The site on this DUF952 domain-containing protein, from an Acidimicrobiales bacterium, poses a mixed chemical problem. Acidic side chains lie among aromatic rings and small residues with exposed backbone, so a binder has to accommodate charge while covering nonpolar surface. Our starting point is a 68-residue minibinder that presents two helices to it.

The target sequence: MSIVAPALFHILGADEWAAAQAVGWYEPDGFAAEGFVHLSERDQILRPANLLYRGQADLSLLRIDPARLEAEVVYEPGSHGEAELFPHLYGQLNIDAVDDVIGFPCEPDGSFVLPAGL

The starting binder: QLVVYTPEQRERARALRRQLYAYMKEYRRRVEREALAGGGAEYYQRKAPEYRRLMYFGLRAIEALAAQ

Modelled complex:
């Protein structure tokens, strides 16, 4: 049995990621209103991808080691009162917690599938 | 506008953010305890704007201090 927490993931624009690297931390547009960054476990990635990002180009998928995060991760119900719990990062995402950056193109119809080897 | 930090500025910002996050974690824990003690979800919703303001302006202050 592994004692290592599973990786977490975040979808963002490739140029948002480039800007975050210059600063050292990432803060999504909705952060001021919510106070946390939305994260996903591997099997949760496609819900926000297909709900919120459909048809968008130039996206990246960040792979995050939760042990390296500076802010607290709290599992809470999603925005629609769902019973399923999603990881919310209560603070900025420190970029040294990101251990992989994966291109995340949509399919020709605008939908998403998980990248190979994820 | 993109702010480019020197290594020293980045480390100072990191140290200050750790302090802010510790404070915000305790703030959230207190609000959760008060909600459970009888305030309920409505109490939590009333405190959410204060939490957001503290986090946002705390981070803005740290950015200004670190960039000096």

All structures and binding effects here are computed, not measured, and could be mistaken. Each mutant is built on and compared with the current lead, the best design so far. Swaps are always in the binder, and the residues they contact are the target's.

## Position 60

We begin with arginine 60 to asparagine, in the second helix, where Arg60 forms a salt bridge with target Glu27. The swap is predicted to be severely damaging, and the model cannot place the binder reliably. Short, neutral asparagine probably cannot replace that charge pair.

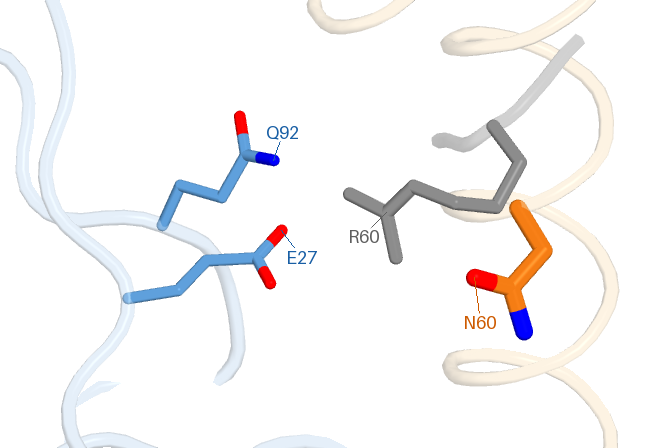
Arginine 60 to asparagine near target Glu27 and Gln92, with the old side chain gray, the new one orange and target residues blue. Throughout, dashed lines are the polar contacts of just the one model drawn; a bond that most other predictions lack is treated as absent in the text.

## Position 17

In the first helix, Arg17 lies against target Trp25 and pairs with Glu70. Changing arginine 17 to isoleucine is predicted to be tolerated, with no real gain, so the lead stays. Ile17 only grazes Gln92, but binder Arg18 takes up a salt bridge with Glu70, which may compensate.

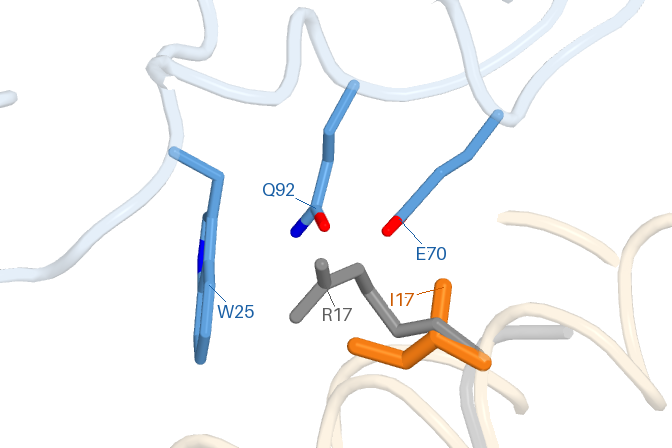
Arginine 17 to isoleucine, with target Trp25, Glu70 and Gln92.

## Position 21

Next is tyrosine 21 to arginine. This first-helix ring covers target Glu70, Ala71 and Gly91 and hydrogen-bonds to the Gln92 backbone. By the model, the mutant is far less likely to bind, and no dependable complex emerges. Despite the nearby acid, a flexible cation seems a poor substitute for a flat ring.

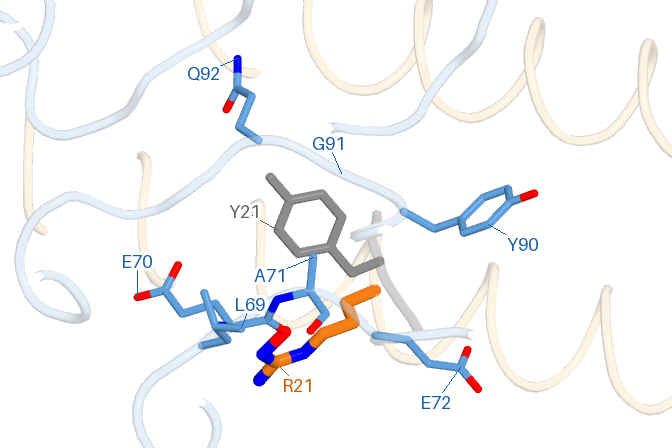
Tyrosine 21 to arginine, among target Glu70, Ala71, Gly91 and Gln92.

## Position 13

Alanine 13 to glycine removes a first-helix methyl group that touches target Trp25. The score is essentially level, and the lead is unchanged. Gly13 makes no lasting contact, suggesting that the methyl contributes little.

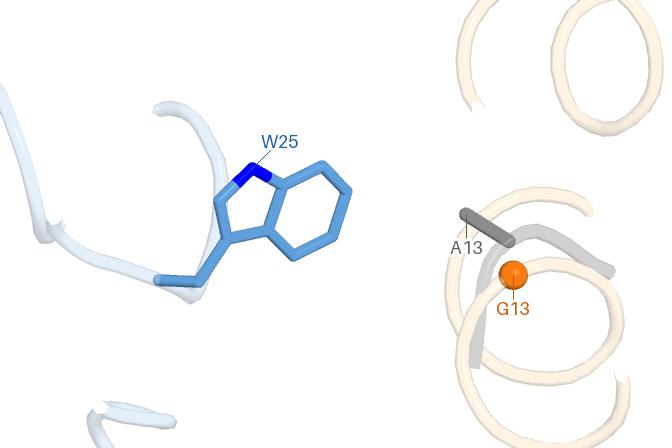
Alanine 13 to glycine, beside target Trp25.

## Positions 51, 59 and 60

This mutant combines tyrosine 51 to leucine, leucine 59 to phenylalanine and arginine 60 to lysine, all in the second helix. Tyr51 rests on target Tyr90, Leu59 on Phe31 and Gln92, and Arg60 pairs with Glu27. The set is expected to hurt badly. The binder's placement becomes uncertain, and we cannot single out a culprit.

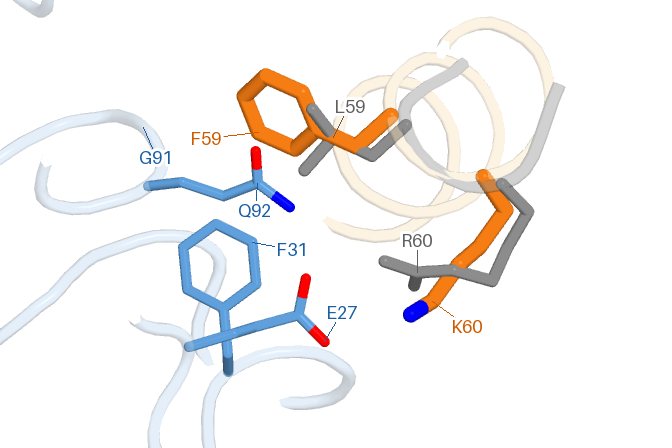
Leucine 59 to phenylalanine and arginine 60 to lysine, with target Glu27, Phe31 and Gln92.

## Positions 2, 10 and 55

Here we have leucine 2 to aspartate, arginine 10 to methionine and methionine 55 to asparagine. Leu2, in the opening loop, touches target Ala19 and Ala22; Arg10 hydrogen-bonds to the Ala22 backbone; Met55 sits on Gly91. The mutant is inferior by the score. Asp2 loses contact, Met10 meets Trp25, and Asn55 hydrogen-bonds to the backbone of Gly35 and Tyr90. The new bonds may not repay the lost nonpolar packing, though the swaps cannot be separated.

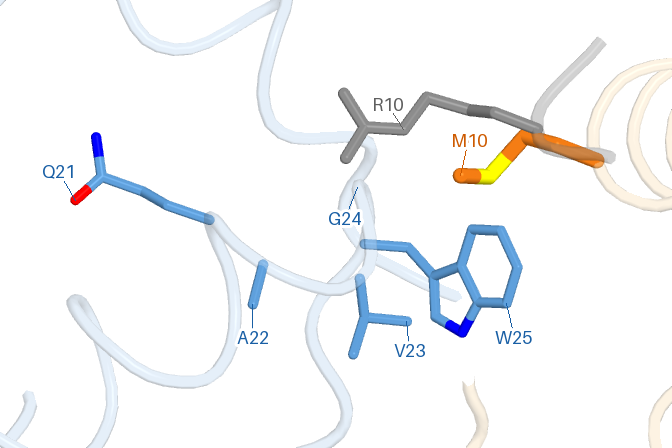
Arginine 10 to methionine, alongside target residues Gln21 through Trp25.

## Position 18

Arginine 18 to valine replaces a first-helix side chain that just brushes target Glu70. This is predicted to be advantageous, and the mutant becomes the current lead. Val18 has no persistent contact, but binder Arg29 now pairs with target Glu72, and binder Glu63 hydrogen-bonds to Gln92. The benefit may be indirect, through a small change in seating.

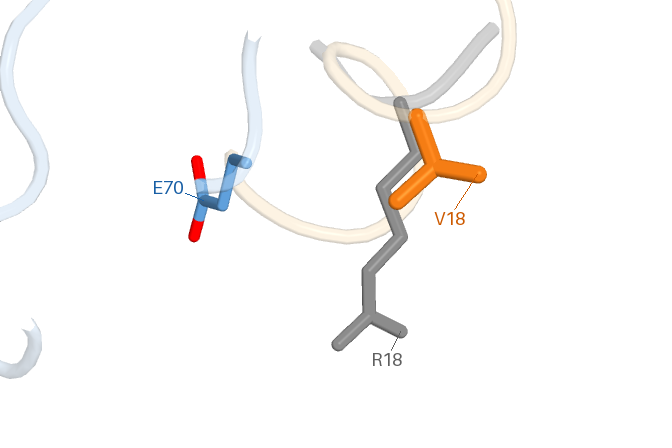
Arginine 18 to valine, near target Glu70.

## Position 60 with Val18

Arginine 60 to asparagine is now tested on the new lead, where Arg60 still pairs with target Glu27. Binding is again much less likely by the model, with no credible arrangement of the chains. The repeat supports the importance of this salt bridge.

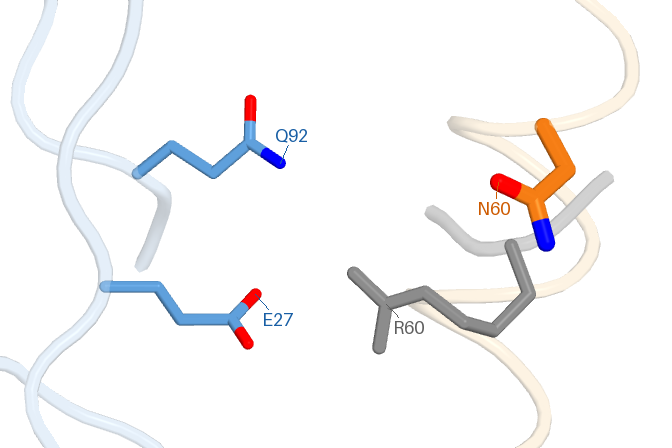
Arginine 60 to asparagine, with target Glu27 and Gln92.

## Positions 13, 21 and 63

Alanine 13 to proline, tyrosine 21 to isoleucine and glutamate 63 to lysine come together. Ala13 touches target Trp25, Tyr21 covers the patch around Ala71 and Gly91, and Glu63 bonds to Gln92 while sitting near the like-charged Glu27. The combination is predicted to be highly damaging, leaving the complex unresolved. A proline within the helix or the missing ring could each outweigh any relief of repulsion.

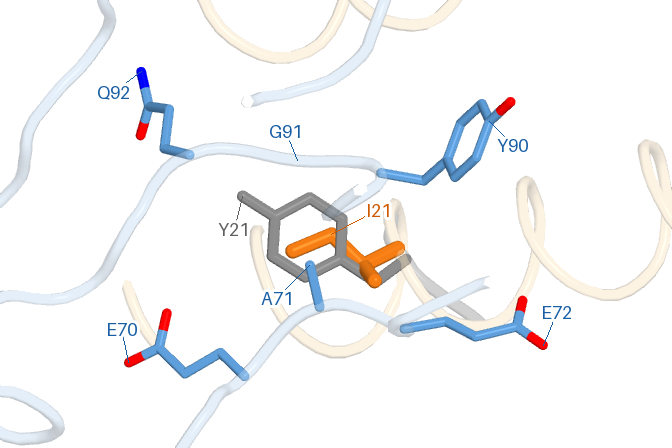
Tyrosine 21 to isoleucine, overlaid on the earlier design's pose, with target Glu70, Ala71, Gly91 and Gln92.

## Position 14

In the current lead, first-helix Arg14 makes only glancing contact with target Glu70. Arginine 14 to lysine is expected neither to help nor to hurt, and is not kept. Lys14 lies against Glu70 and pairs with Asp96, while binder Arg29 loses its bridge to Glu72, perhaps an even trade.

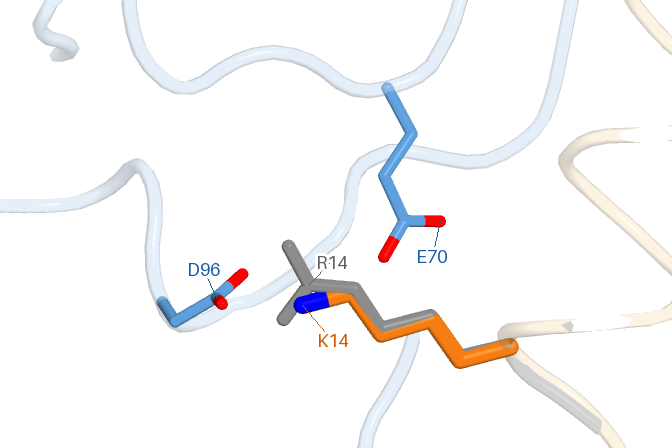
Arginine 14 to lysine, with target Glu70 and Asp96.

## Position 17 with Val18

Arginine 17 to lysine keeps the charge on the residue that touches target Trp25 and pairs with Glu70. The mutant is superior by the score and takes over as the current lead. Lys17 stays on Trp25 but trades the salt bridge for a hydrogen bond to Gln92. Binder Arg10 and Arg14 also settle onto Trp25, and Val18 reaches Glu70. The slimmer side chain may let its neighbors close around the indole.

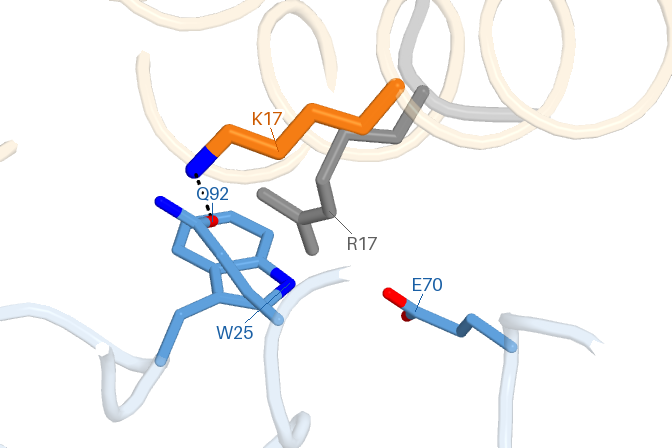
Arginine 17 to lysine, with target Trp25, Glu70 and Gln92.

## Position 52

Arginine 52 to alanine trims a second-helix residue that lies along target Ala33 and Glu34 and hydrogen-bonds to the Ala33 backbone. It is expected to hurt greatly, and the model finds no trustworthy binding mode. In this background, the arginine apparently helps secure the helix.

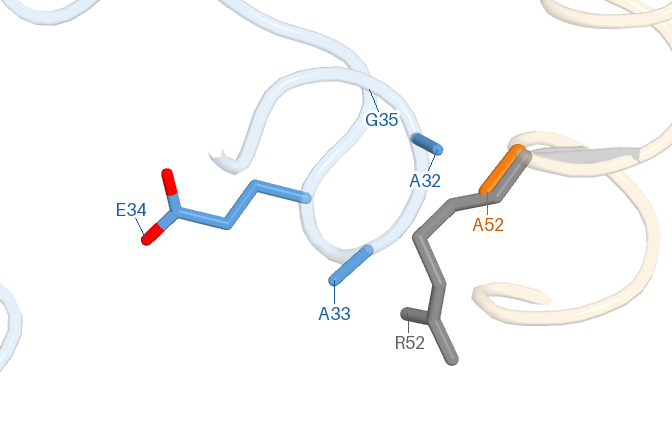
Arginine 52 to alanine, overlaid on the earlier design's pose, with target Ala32 through Gly35.

## Positions 1, 51 and 52

Now glutamine 1 to aspartate and tyrosine 51 to arginine accompany arginine 52 to alanine. Gln1 has no regular partner, Tyr51 touches target Tyr90, and Arg52 holds Ala33 and Glu34. This mutant is more likely to bind, by the model, and all three swaps enter the current lead.

Asp1 remains free, Arg51 lies on Tyr90, Ala52 touches Glu34, and binder Met55 gains contact with Gly35. Since Ala52 alone is predicted to be damaging, its companions must alter the balance. Arg51 is the more plausible contributor, restoring nearby positive charge with a group that can stack on a ring, but it is not tested alone.

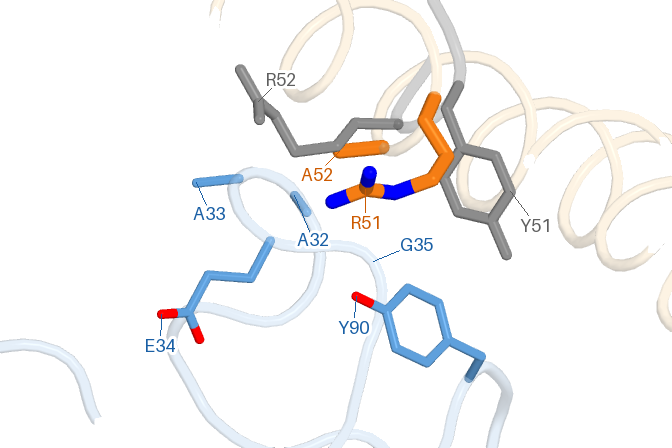
Tyrosine 51 to arginine and arginine 52 to alanine, with target Ala33, Glu34 and Tyr90.

## The hydroxyl at position 21

Tyrosine 21 to phenylalanine removes the hydroxyl that bonds to the target's Gln92 backbone. The swap is predicted to be tolerated without improvement, so the lead keeps tyrosine. Phe21 still covers Glu70, Ala71 and Gly91, which suggests that the ring matters more than the hydrogen bond.

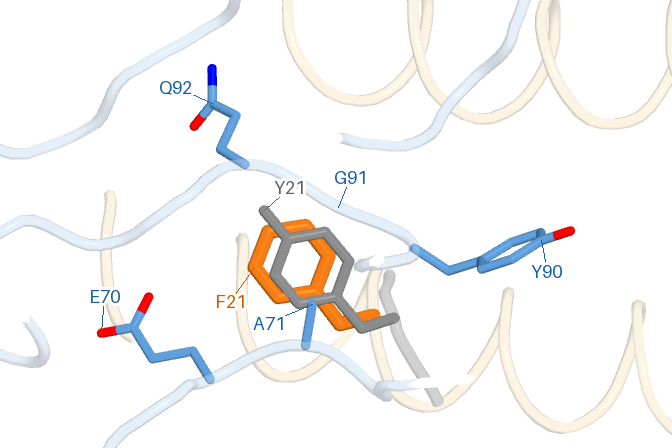
Tyrosine 21 to phenylalanine, with target Glu70, Ala71, Gly91 and Gln92.

## The charge at position 17

Lysine 17 to glutamate reverses the charge of the residue contacting target Trp25 and Gln92. The mutant is far inferior by the score, with no well-defined complex. Because neutral isoleucine was tolerated earlier, repulsion from Glu70 is a likelier explanation than simple loss of a cation.

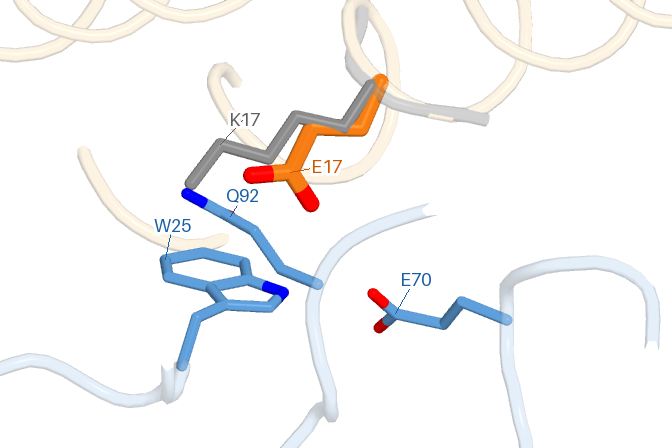
Lysine 17 to glutamate, overlaid on the earlier design's pose, with target Trp25, Glu70 and Gln92.

## Positions 10, 59 and 63

This mutant carries arginine 10 to glutamine, leucine 59 to tyrosine and glutamate 63 to histidine. Arg10 rests on target Trp25, Leu59 on Phe31 and Gln92, and Glu63 bonds to Gln92. The predicted effect is very damaging, and the docking becomes unreliable. Both mutants with a ring at 59 fare poorly, hinting at crowding, but each carries other swaps.

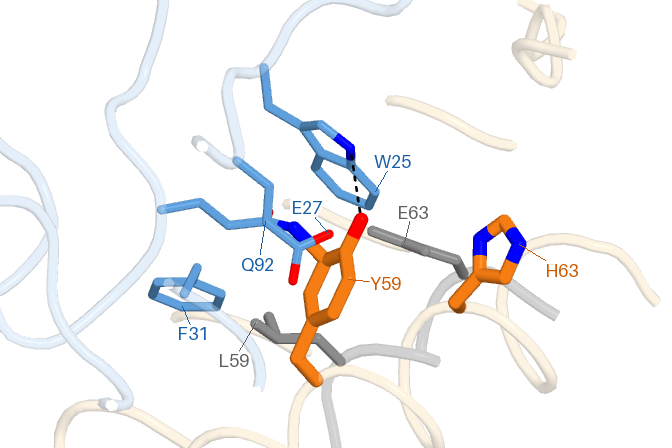
Leucine 59 to tyrosine and glutamate 63 to histidine, with target Glu27, Phe31 and Gln92.

## Position 25

Lysine 25 to arginine alters a first-helix residue lying against target Glu72. Conservative as it looks, the swap is expected to hurt substantially. Arg25 still touches Glu72, but binder Arg10, Arg14 and Lys17 all lose their packing against target Trp25. The bulkier tip may shift the helix away from the indole.

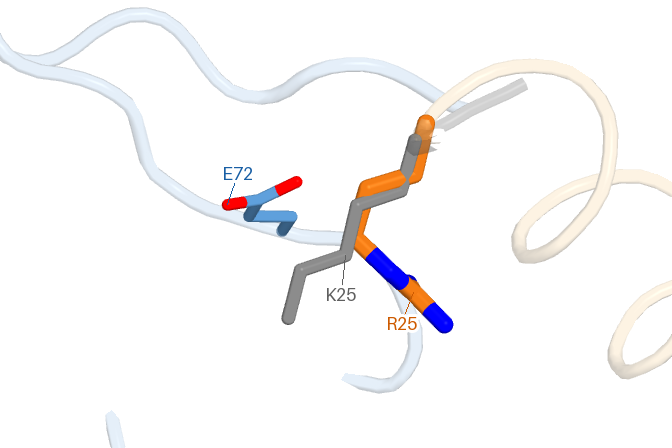
Lysine 25 to arginine, beside target Glu72.

## Positions 17, 50 and 51

Lysine 17 to asparagine joins glutamate 50 to arginine and arginine 51 to tyrosine. Lys17 contacts target Trp25 and Gln92, Glu50 has no steady partner, and Arg51 lies on Tyr90. By the model, this mutant is much less likely to bind, and its position is indeterminate. It recreates the binder's earlier unfavorable pairing of Tyr51 with Ala52, although the other swaps could also contribute.

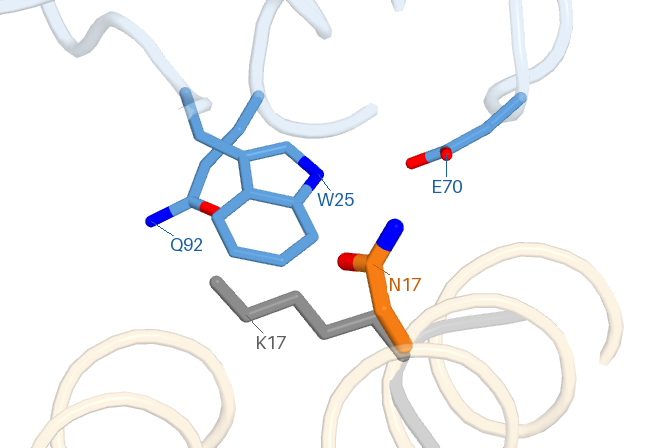
Lysine 17 to asparagine, overlaid on the earlier design's pose, with target Trp25, Glu70 and Gln92.

## What the site asks of a binder

The best design carries Asp1, Lys17, Val18, Arg51 and Ala52. It is far superior to the start by the score, and its interface is predicted with confidence.

Its sequence: DLVVYTPEQRERARALKVQLYAYMKEYRRRVEREALAGGGAEYYQRKAPERARLMYFGLRAIEALAAQ

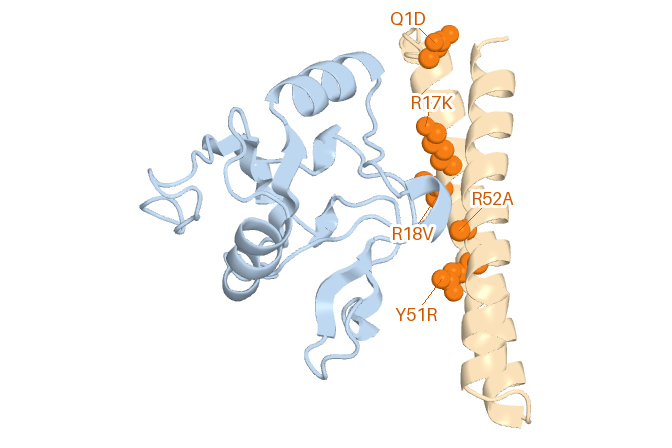
The final complex, with the target pale blue, the binder pale orange and side chains that differ from the start as orange spheres.

On the first helix, the predictions favor an aromatic ring at binder position 21, over target Ala71 and Gly91, and long side chains at 10, 14 and 17 gathered around target Trp25. They prefer lysine to arginine at 17 and 25, and valine to arginine at 18. Binder Arg28 pairs with target Glu72, though it is never varied.

On the second helix, they favor Arg60 opposite target Glu27, and an arginine at either 51 or 52, near target Tyr90 and Glu34. Binder Met55 and Leu59 supply nonpolar cover for target Phe31, although neither is tested alone.

The predictions argue against an acid at 17, arginine at 21, asparagine at 60, and Ala52 beside Tyr51. Across this acidic surface, the placement and shape of each cation appear to matter more than the total positive charge.